The target is a plasmid mobilization protein from Ruminococcus flavefaciens.

Target sequence: MPERNRKRQVCLRLTDDEYTLFEKKCSESGLSKTDFLVSVLRNSTVKIYRIDEALRPLISELRHIGANINQLAYFSNIGQEQAVRDSIGTICTDHSRIMSEISEFLKKLRSAMDVR

Starting minibinder sequence: NDLIDEIEKLVKFEQKQGSKLYKEIQSGKLTKEERPEKIKKFIKNDRKLEFFLLKLYISILFGDFFGKFFFEHQ

Predicted starting complex, target first:
Amino acid sequence: MPERNRKRQVCLRLTDDEYTLFEKKCSESGLSKTDFLVSVLRNSTVKIYRIDEALRPLISELRHIGANINQLAYFSNIGQEQAVRDSIGTICTDHSRIMSEISEFLKKLRSAMDVR
Amino acid sequence: NDLIDEIEKLVKFEQKQGSKLYKEIQSGKLTKEERPEKIKKFIKNDRKLEFFLLKLYISILFGDFFGKFFFEHQ
């Protein structure tokens, strides 16, 4: 629980633009600088993206597609033309899906970095 | 950031190459020697993308403590 008697001190350095924004937010809220910061910390919703959990399945799927492409190469090398034709559609569909998923992951990653 | 930029470039390249490979195979115009070489080149490009994704994963795991978590305002 937060205490009114605050014994710990934190020093922050802000650019002029950051300080102007900070004062604007404090003014809009009617809070002191300390009360504003504590209120933001207490009431903030922090989205925590598990980047490792999101990225591992994508790597696994890419390895899976790689194995399927290797099998396609094997069929092509031994002259199994029907197997190549039967397999290429599914492989390309899966490949396109995985590329799109990676692209969306990167968009989320950039968005998370930009809001810092 | 440079790593993310490289991965984005590879993804866009892979999307184009995937569509190209599909059309070339379905057209039936590739020779017996051309088709395996096109598939092998496609495999190499996919392995390159996998390698860069692994580098990103390792960088996230062994970077600072915020590498696993990102904060976003609502």
């Amino acid at each position: 629980m937060p205490e009114r008697n605050r014994k710990r001190q934190v020093c922050l350095r802000l650019t002029d633009d950051e300080y102007t924004l900070f004062e604007k937010k404090c003014s809009e809220s009617g809070l002191s600088k300390t009360d504003f910061l504590v209120s933001v910390l207490r009431n903030s919703t922090v989205k925590i993206y598990r980047i490792d959990e999101a990225l591992r399945p994508l790597i696994s799927e890419l390895r899976h597609i790689g194995a399927n492409i290797n099998q396609l190469a094997y069929f092509s090398n031994i002259g199994q033309e029907q197997a190549v034709r039967d397999s290429i559609g599914t492989i390309c569909t899966d490949h396109s899906r995985i590329m799109s998923e990676i692209s969306e992951f990167l968009k989320k990653l950039r968005s998370a970095m930009d809001v810092r | 950031n440079d790593l993310i930029d490289e991965i984005e470039k590879l993804v866009k390249f892979e999307q184009k190459q995937g569509s190209k490979l599909y059309k070339e195979i379905q057209s039936g115009k590739l020779t017996k020697e051309e088709r395996p070489e096109k598939i092998k080149k496609f495999i190499k490009n996919d392995r390159k993308l996998e390698f860069f994704l692994l580098k990103l994963y390792i960088s996230i795991l062994f970077g600072d403590f915020f590498g696993k978590f990102f904060f976003e305002h609502q």

All structures and outcomes here came from computational prediction, and none was confirmed by experiment.

The first trial changed E to L at position 50, in the binder's second helix, and was predicted to be tolerated. The glutamate had rested against target L62 and R63 and formed a salt bridge with the arginine. Leucine touched the same residues without the charge pairing, which suggests that nonpolar contact could stand in for it. The starting sequence remained the working design.

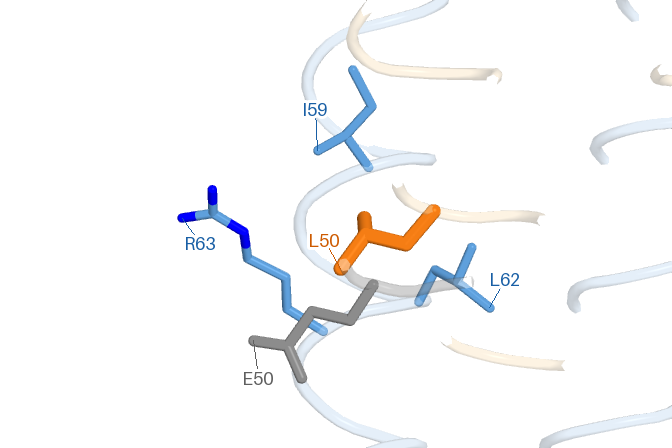
E to L at position 50 with target I59, L62 and R63, showing the old side chain in gray, the new one in orange and target residues in blue. Each close-up shows one of several predicted models, with close polar atoms joined by dashes; a bond that most other predictions lack is treated as absent in the text.

Substituting Q to S at position 74, the binder's C-terminal residue, was computed to be neutral. Neither side chain held a steady contact with the target, and the loss of a contact between binder Y57 and target R56 had no evident cost. Glutamine was retained.

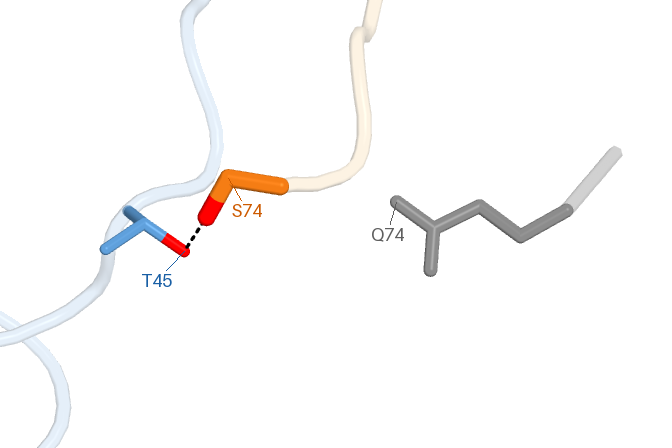
Q to S at position 74 with target T45, the old binder superposed on the new pose.

In the first helix, I to E at position 4 was predicted to be tolerated. Isoleucine had lain against target L109, R110 and M113. Glutamate gave up M113 but added a salt bridge and a backbone hydrogen bond with R110, while binder E8 and Y57 lost contact with target L106 and R56, respectively. Polar gains may have offset the lost packing, and the working design was unchanged.

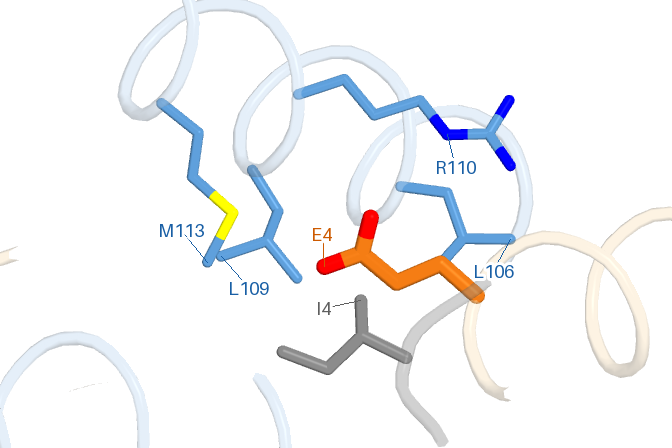
I to E at position 4 with target L106, L109, R110 and M113.

The next trial, I to A at position 39 in the second helix, was predicted to be severely damaging. Isoleucine had fitted against target L72 and A73, whereas alanine only grazed target I69 and A73. The first helix suffered too: binder Y22 and I25 lost contact with target G89 and V84, and binder Q26 lost its backbone hydrogen bond with target R85. Isoleucine, which was kept, probably helped seat both helices.

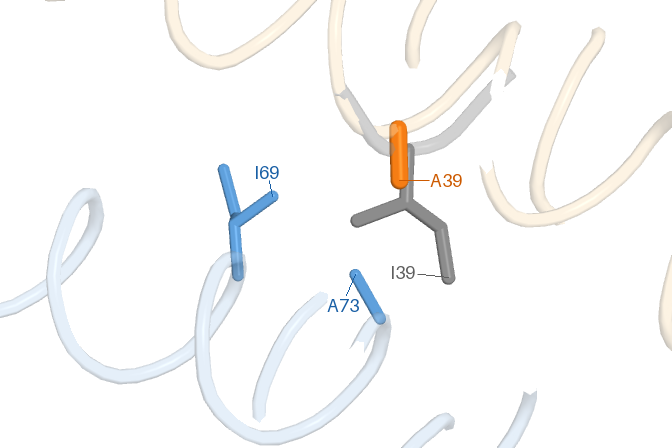
I to A at position 39 with target I69 and A73, the old binder superposed on the new pose.

One helical turn along, I to L at position 43 was computed to be favorable. Leucine preserved the contacts with target I69 and N70 and also reached G66. Nearby, binder P36 met target N77, and binder D46 met target I69. Glycine leaves a hollow on a helix surface, and leucine, branching farther from the backbone than isoleucine, may have filled it better. The L43 variant became the working design.

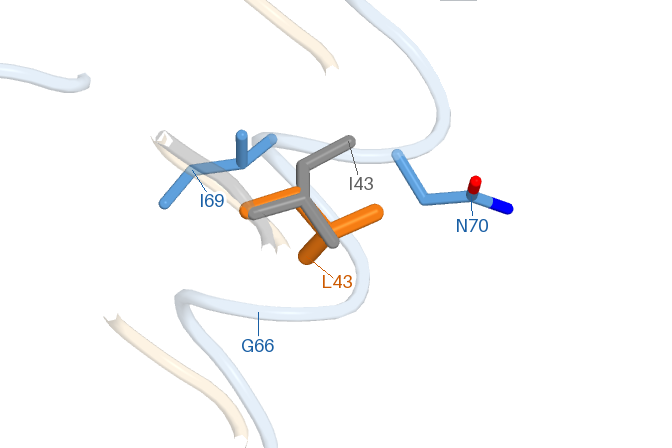
I to L at position 43 with target G66, I69 and N70, the old binder superposed on the new pose.

F to Y at position 69, in the binder's C-terminal strand, was predicted to be neutral. Phenylalanine had only brushed target I48, while tyrosine settled against I48 and R50. The added contact brought no clear benefit, and the substitution was not carried forward.

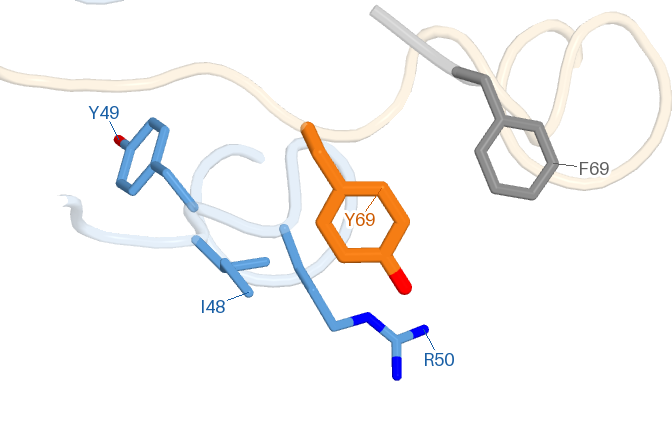
F to Y at position 69 with target I48, Y49 and R50, the old binder superposed on the new pose.

Changing L to E at position 53, in the second helix, was computed to be unfavorable. Leucine had bridged target I59 and I102. Glutamate kept only I59 and placed its negative charge near target D52. The binder shifted, and although its first helix found new contacts, it lost those with target G89, V84 and R85. Charge repulsion and the cost of putting a carboxylate on a hydrophobic surface were likely causes. Leucine stayed.

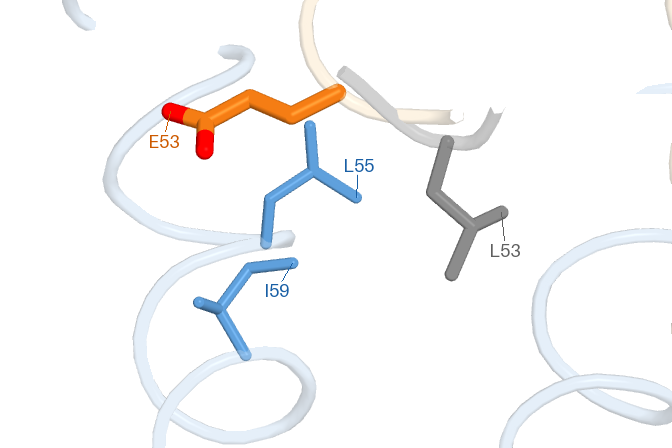
L to E at position 53 with target L55 and I59, the old binder superposed on the new pose.

I to A at position 39 was then tried with L43 present, and was predicted to be highly damaging. Firm contact with target L72 and A73 again gave way to a slight touch on I69 and A73. The first helix lost its contacts with target V84 and R85, and binder L43 parted from target N70. Neither L43 nor a new contact between binder F65 and target L109 made up for the smaller side chain, so I39 remained.

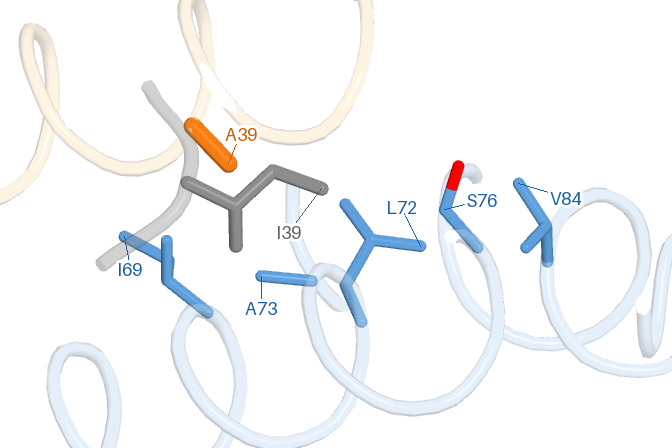
I to A at position 39 with target I69, L72, A73, S76 and V84.

Late in the second helix, L to K at position 61 was predicted to be tolerated. Leucine had scarcely reached target D52. Lysine formed a salt bridge with it but also approached the positively charged target R56, so attraction and repulsion may have canceled. Binder F66 and F71 gained contacts with target I48 and L41 without a net benefit, and the working design kept leucine.

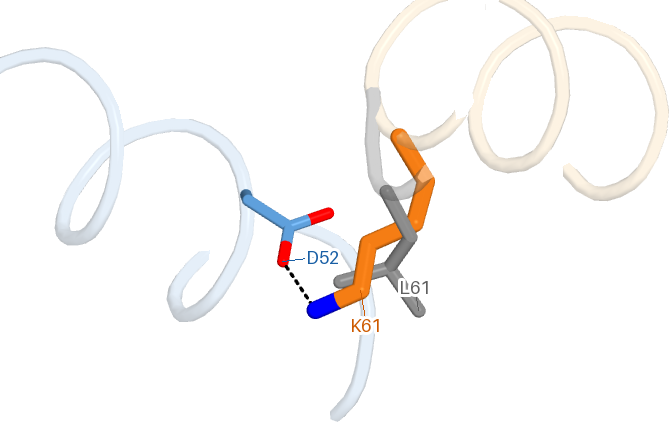
L to K at position 61 with target D52.

Back in the strand, F to L at position 69 was computed to be neutral. A faint contact with target I48 was exchanged for equally faint ones with target A112 and M113. Together with the tyrosine result, this suggested a loosely placed position with little side chain preference. Phenylalanine was left in place.

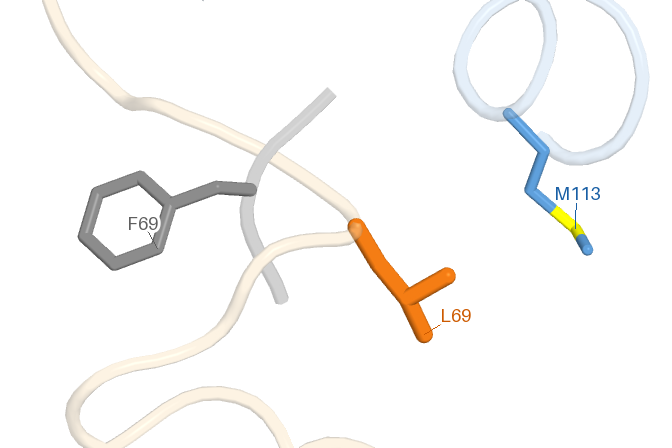
F to L at position 69 with target M113, the old binder superposed on the new pose.

The substitution F to R at position 42, in the second helix, was predicted to be damaging. The ring had sat between target I69 and H95, whereas arginine found no steady partner. The pose moved, bringing binder Y22 to target I91 and H95 and binder Q26 to target I88, while contacts with target G89, V84 and R85 disappeared. A flexible, charged chain was apparently a poor replacement for a flat nonpolar ring, and F42 was retained.

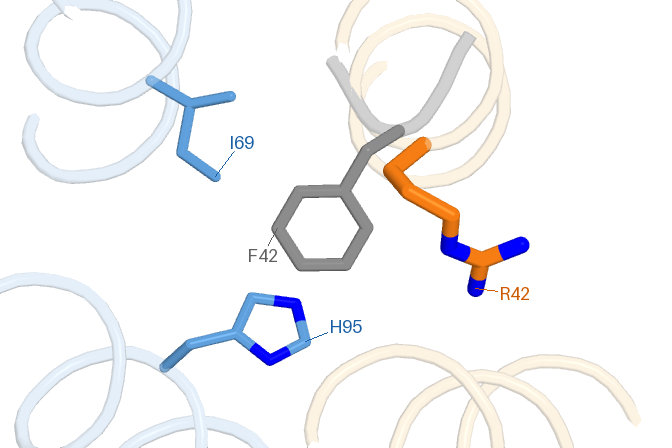
F to R at position 42 with target I69 and H95.

I to W at position 39 was computed to be unfavorable. Tryptophan kept target L72 and A73, added I69, and both touched and hydrogen-bonded to S76. However, the binder shifted, and its first helix lost contact with target G89, V84 and R85, gaining only a contact between binder Q26 and target I88. Since alanine had also fared poorly, the site seemed to need a medium-sized side chain: richer local contact did not repay the disruption elsewhere. Isoleucine stayed.

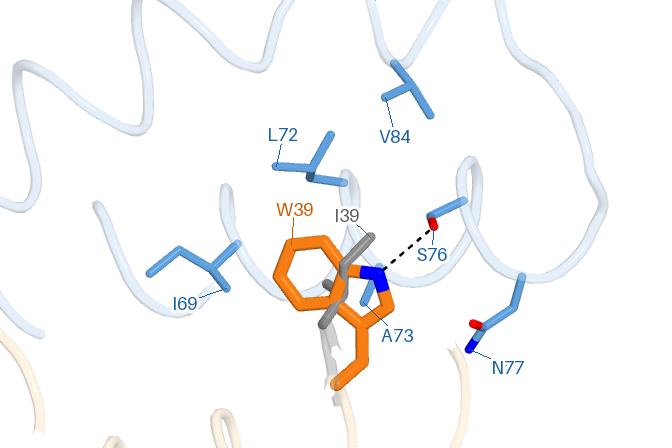
I to W at position 39 with target I69, L72, A73, S76, N77 and V84.

Removing a charge from the strand, by E to Q at position 72, was predicted to be tolerated. Neither residue engaged the target consistently in this comparison, which may explain the indifference. The working design was unchanged.

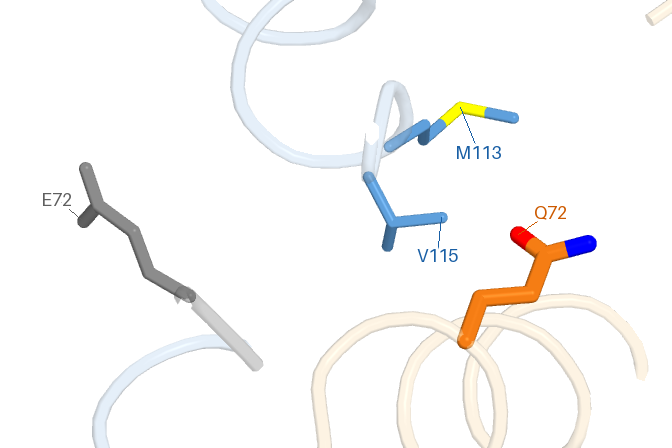
E to Q at position 72 with target M113 and V115, the old binder superposed on the new pose.

In the same strand, F to Y at position 70 was computed to be neutral. Neither ring had a steady target contact here, and the backbone hydrogen bond between binder Q26 and target R85 was lost without evident penalty. The substitution was not adopted.

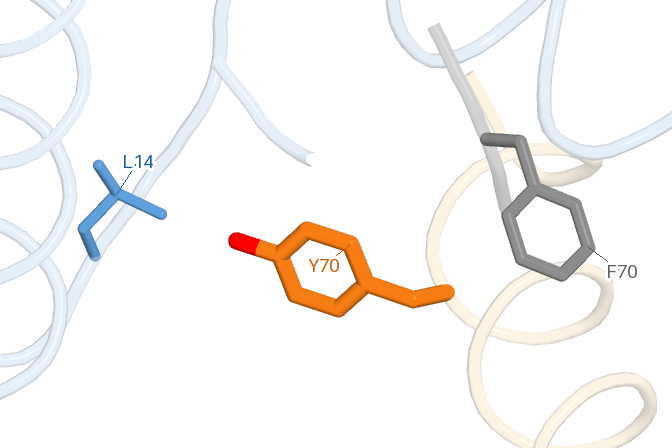
F to Y at position 70 with target L14, the old binder superposed on the new pose.

V to I at position 11, in the first helix, was predicted to be advantageous. Both residues contacted target M99 and I102, but isoleucine's extra carbon may have filled this hydrophobic patch more snugly. Binder E8 lost contact with target L106, while binder F65, in the loop before the strand, gained target I51, L109 and A112. The contacts did not show how that distant change arose. I11 joined L43 in the working design.

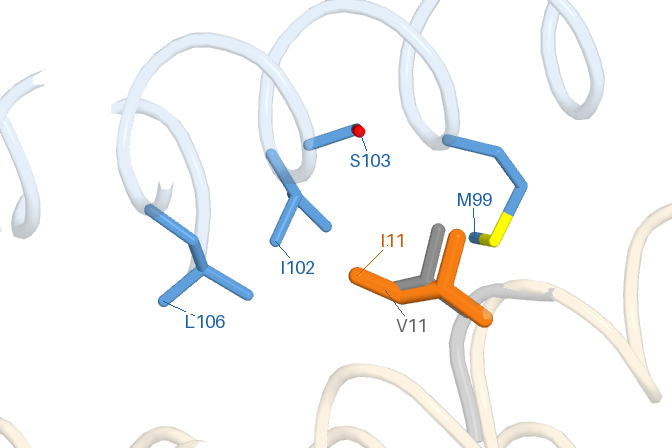
V to I at position 11 with target M99, I102, S103 and L106.

In that loop, F to Y at position 66 was computed to be neutral. Phenylalanine had skimmed target R50, and tyrosine skimmed both R50 and D52. The hydroxyl apparently found no firm partner, and phenylalanine was kept.

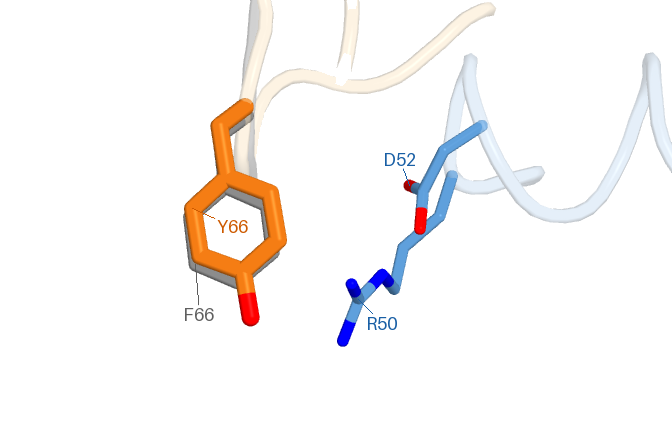
F to Y at position 66 with target R50 and D52.

Q to K at position 15, in the first helix, was predicted to be tolerated. Both side chains leaned on target M99, probably through their methylene groups, and a backbone hydrogen bond between binder I25 and target R85 was lost at no clear cost. Glutamine remained.

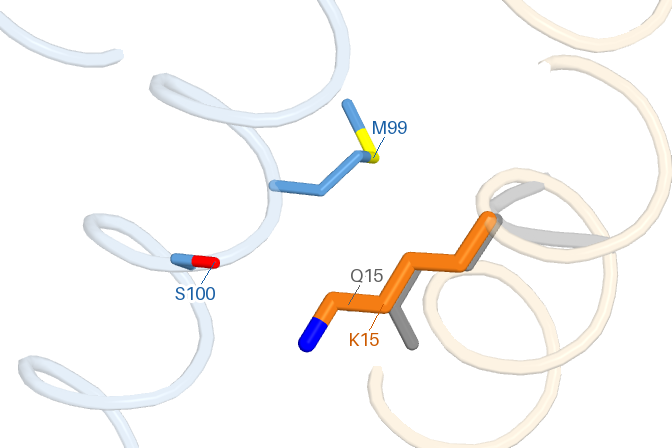
Q to K at position 15 with target M99 and S100.

The best design overall thus carried I to L at position 43 and V to I at position 11. It was computed to be much more favorable than the starting design, with a confidently predicted interface.

Final sequence: NDLIDEIEKLIKFEQKQGSKLYKEIQSGKLTKEERPEKIKKFLKNDRKLEFFLLKLYISILFGDFFGKFFFEHQ

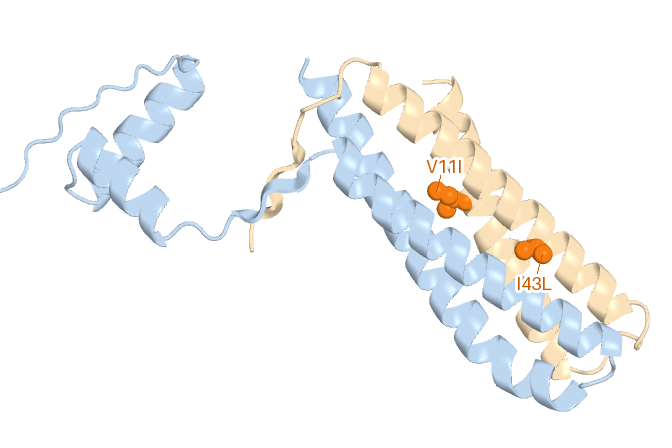
The whole final complex, with the target in pale blue, the binder in pale orange and the side chains that differ from the start as orange spheres.

For this target, the predictions favor well-fitted nonpolar side chains along both binder helices. They favor a medium-sized residue such as isoleucine at binder position 39, against target L72 and A73; phenylalanine at 42, between target I69 and H95; leucine at 43, over target G66; leucine at 53, against target I59 and I102; and isoleucine at 11, against target M99 and I102. They disfavor shrinking or greatly enlarging residue 39, or introducing arginine at 42 or glutamate at 53, all of which also cost the first helix its contacts with target V84 and R85.

Charge was tolerated at binder positions 4, 15 and 61, but adding a salt bridge at 4 or 61, or removing one at 50, made little predicted difference. In the final model, the binder's strand paired with the target's around K47 and Y49, and binder F65 and F70 covered target I51 and L109. This tail's contacts varied between models, however, and no substitution in it mattered much, so the predictions give first priority to hydrophobic fit between the helices.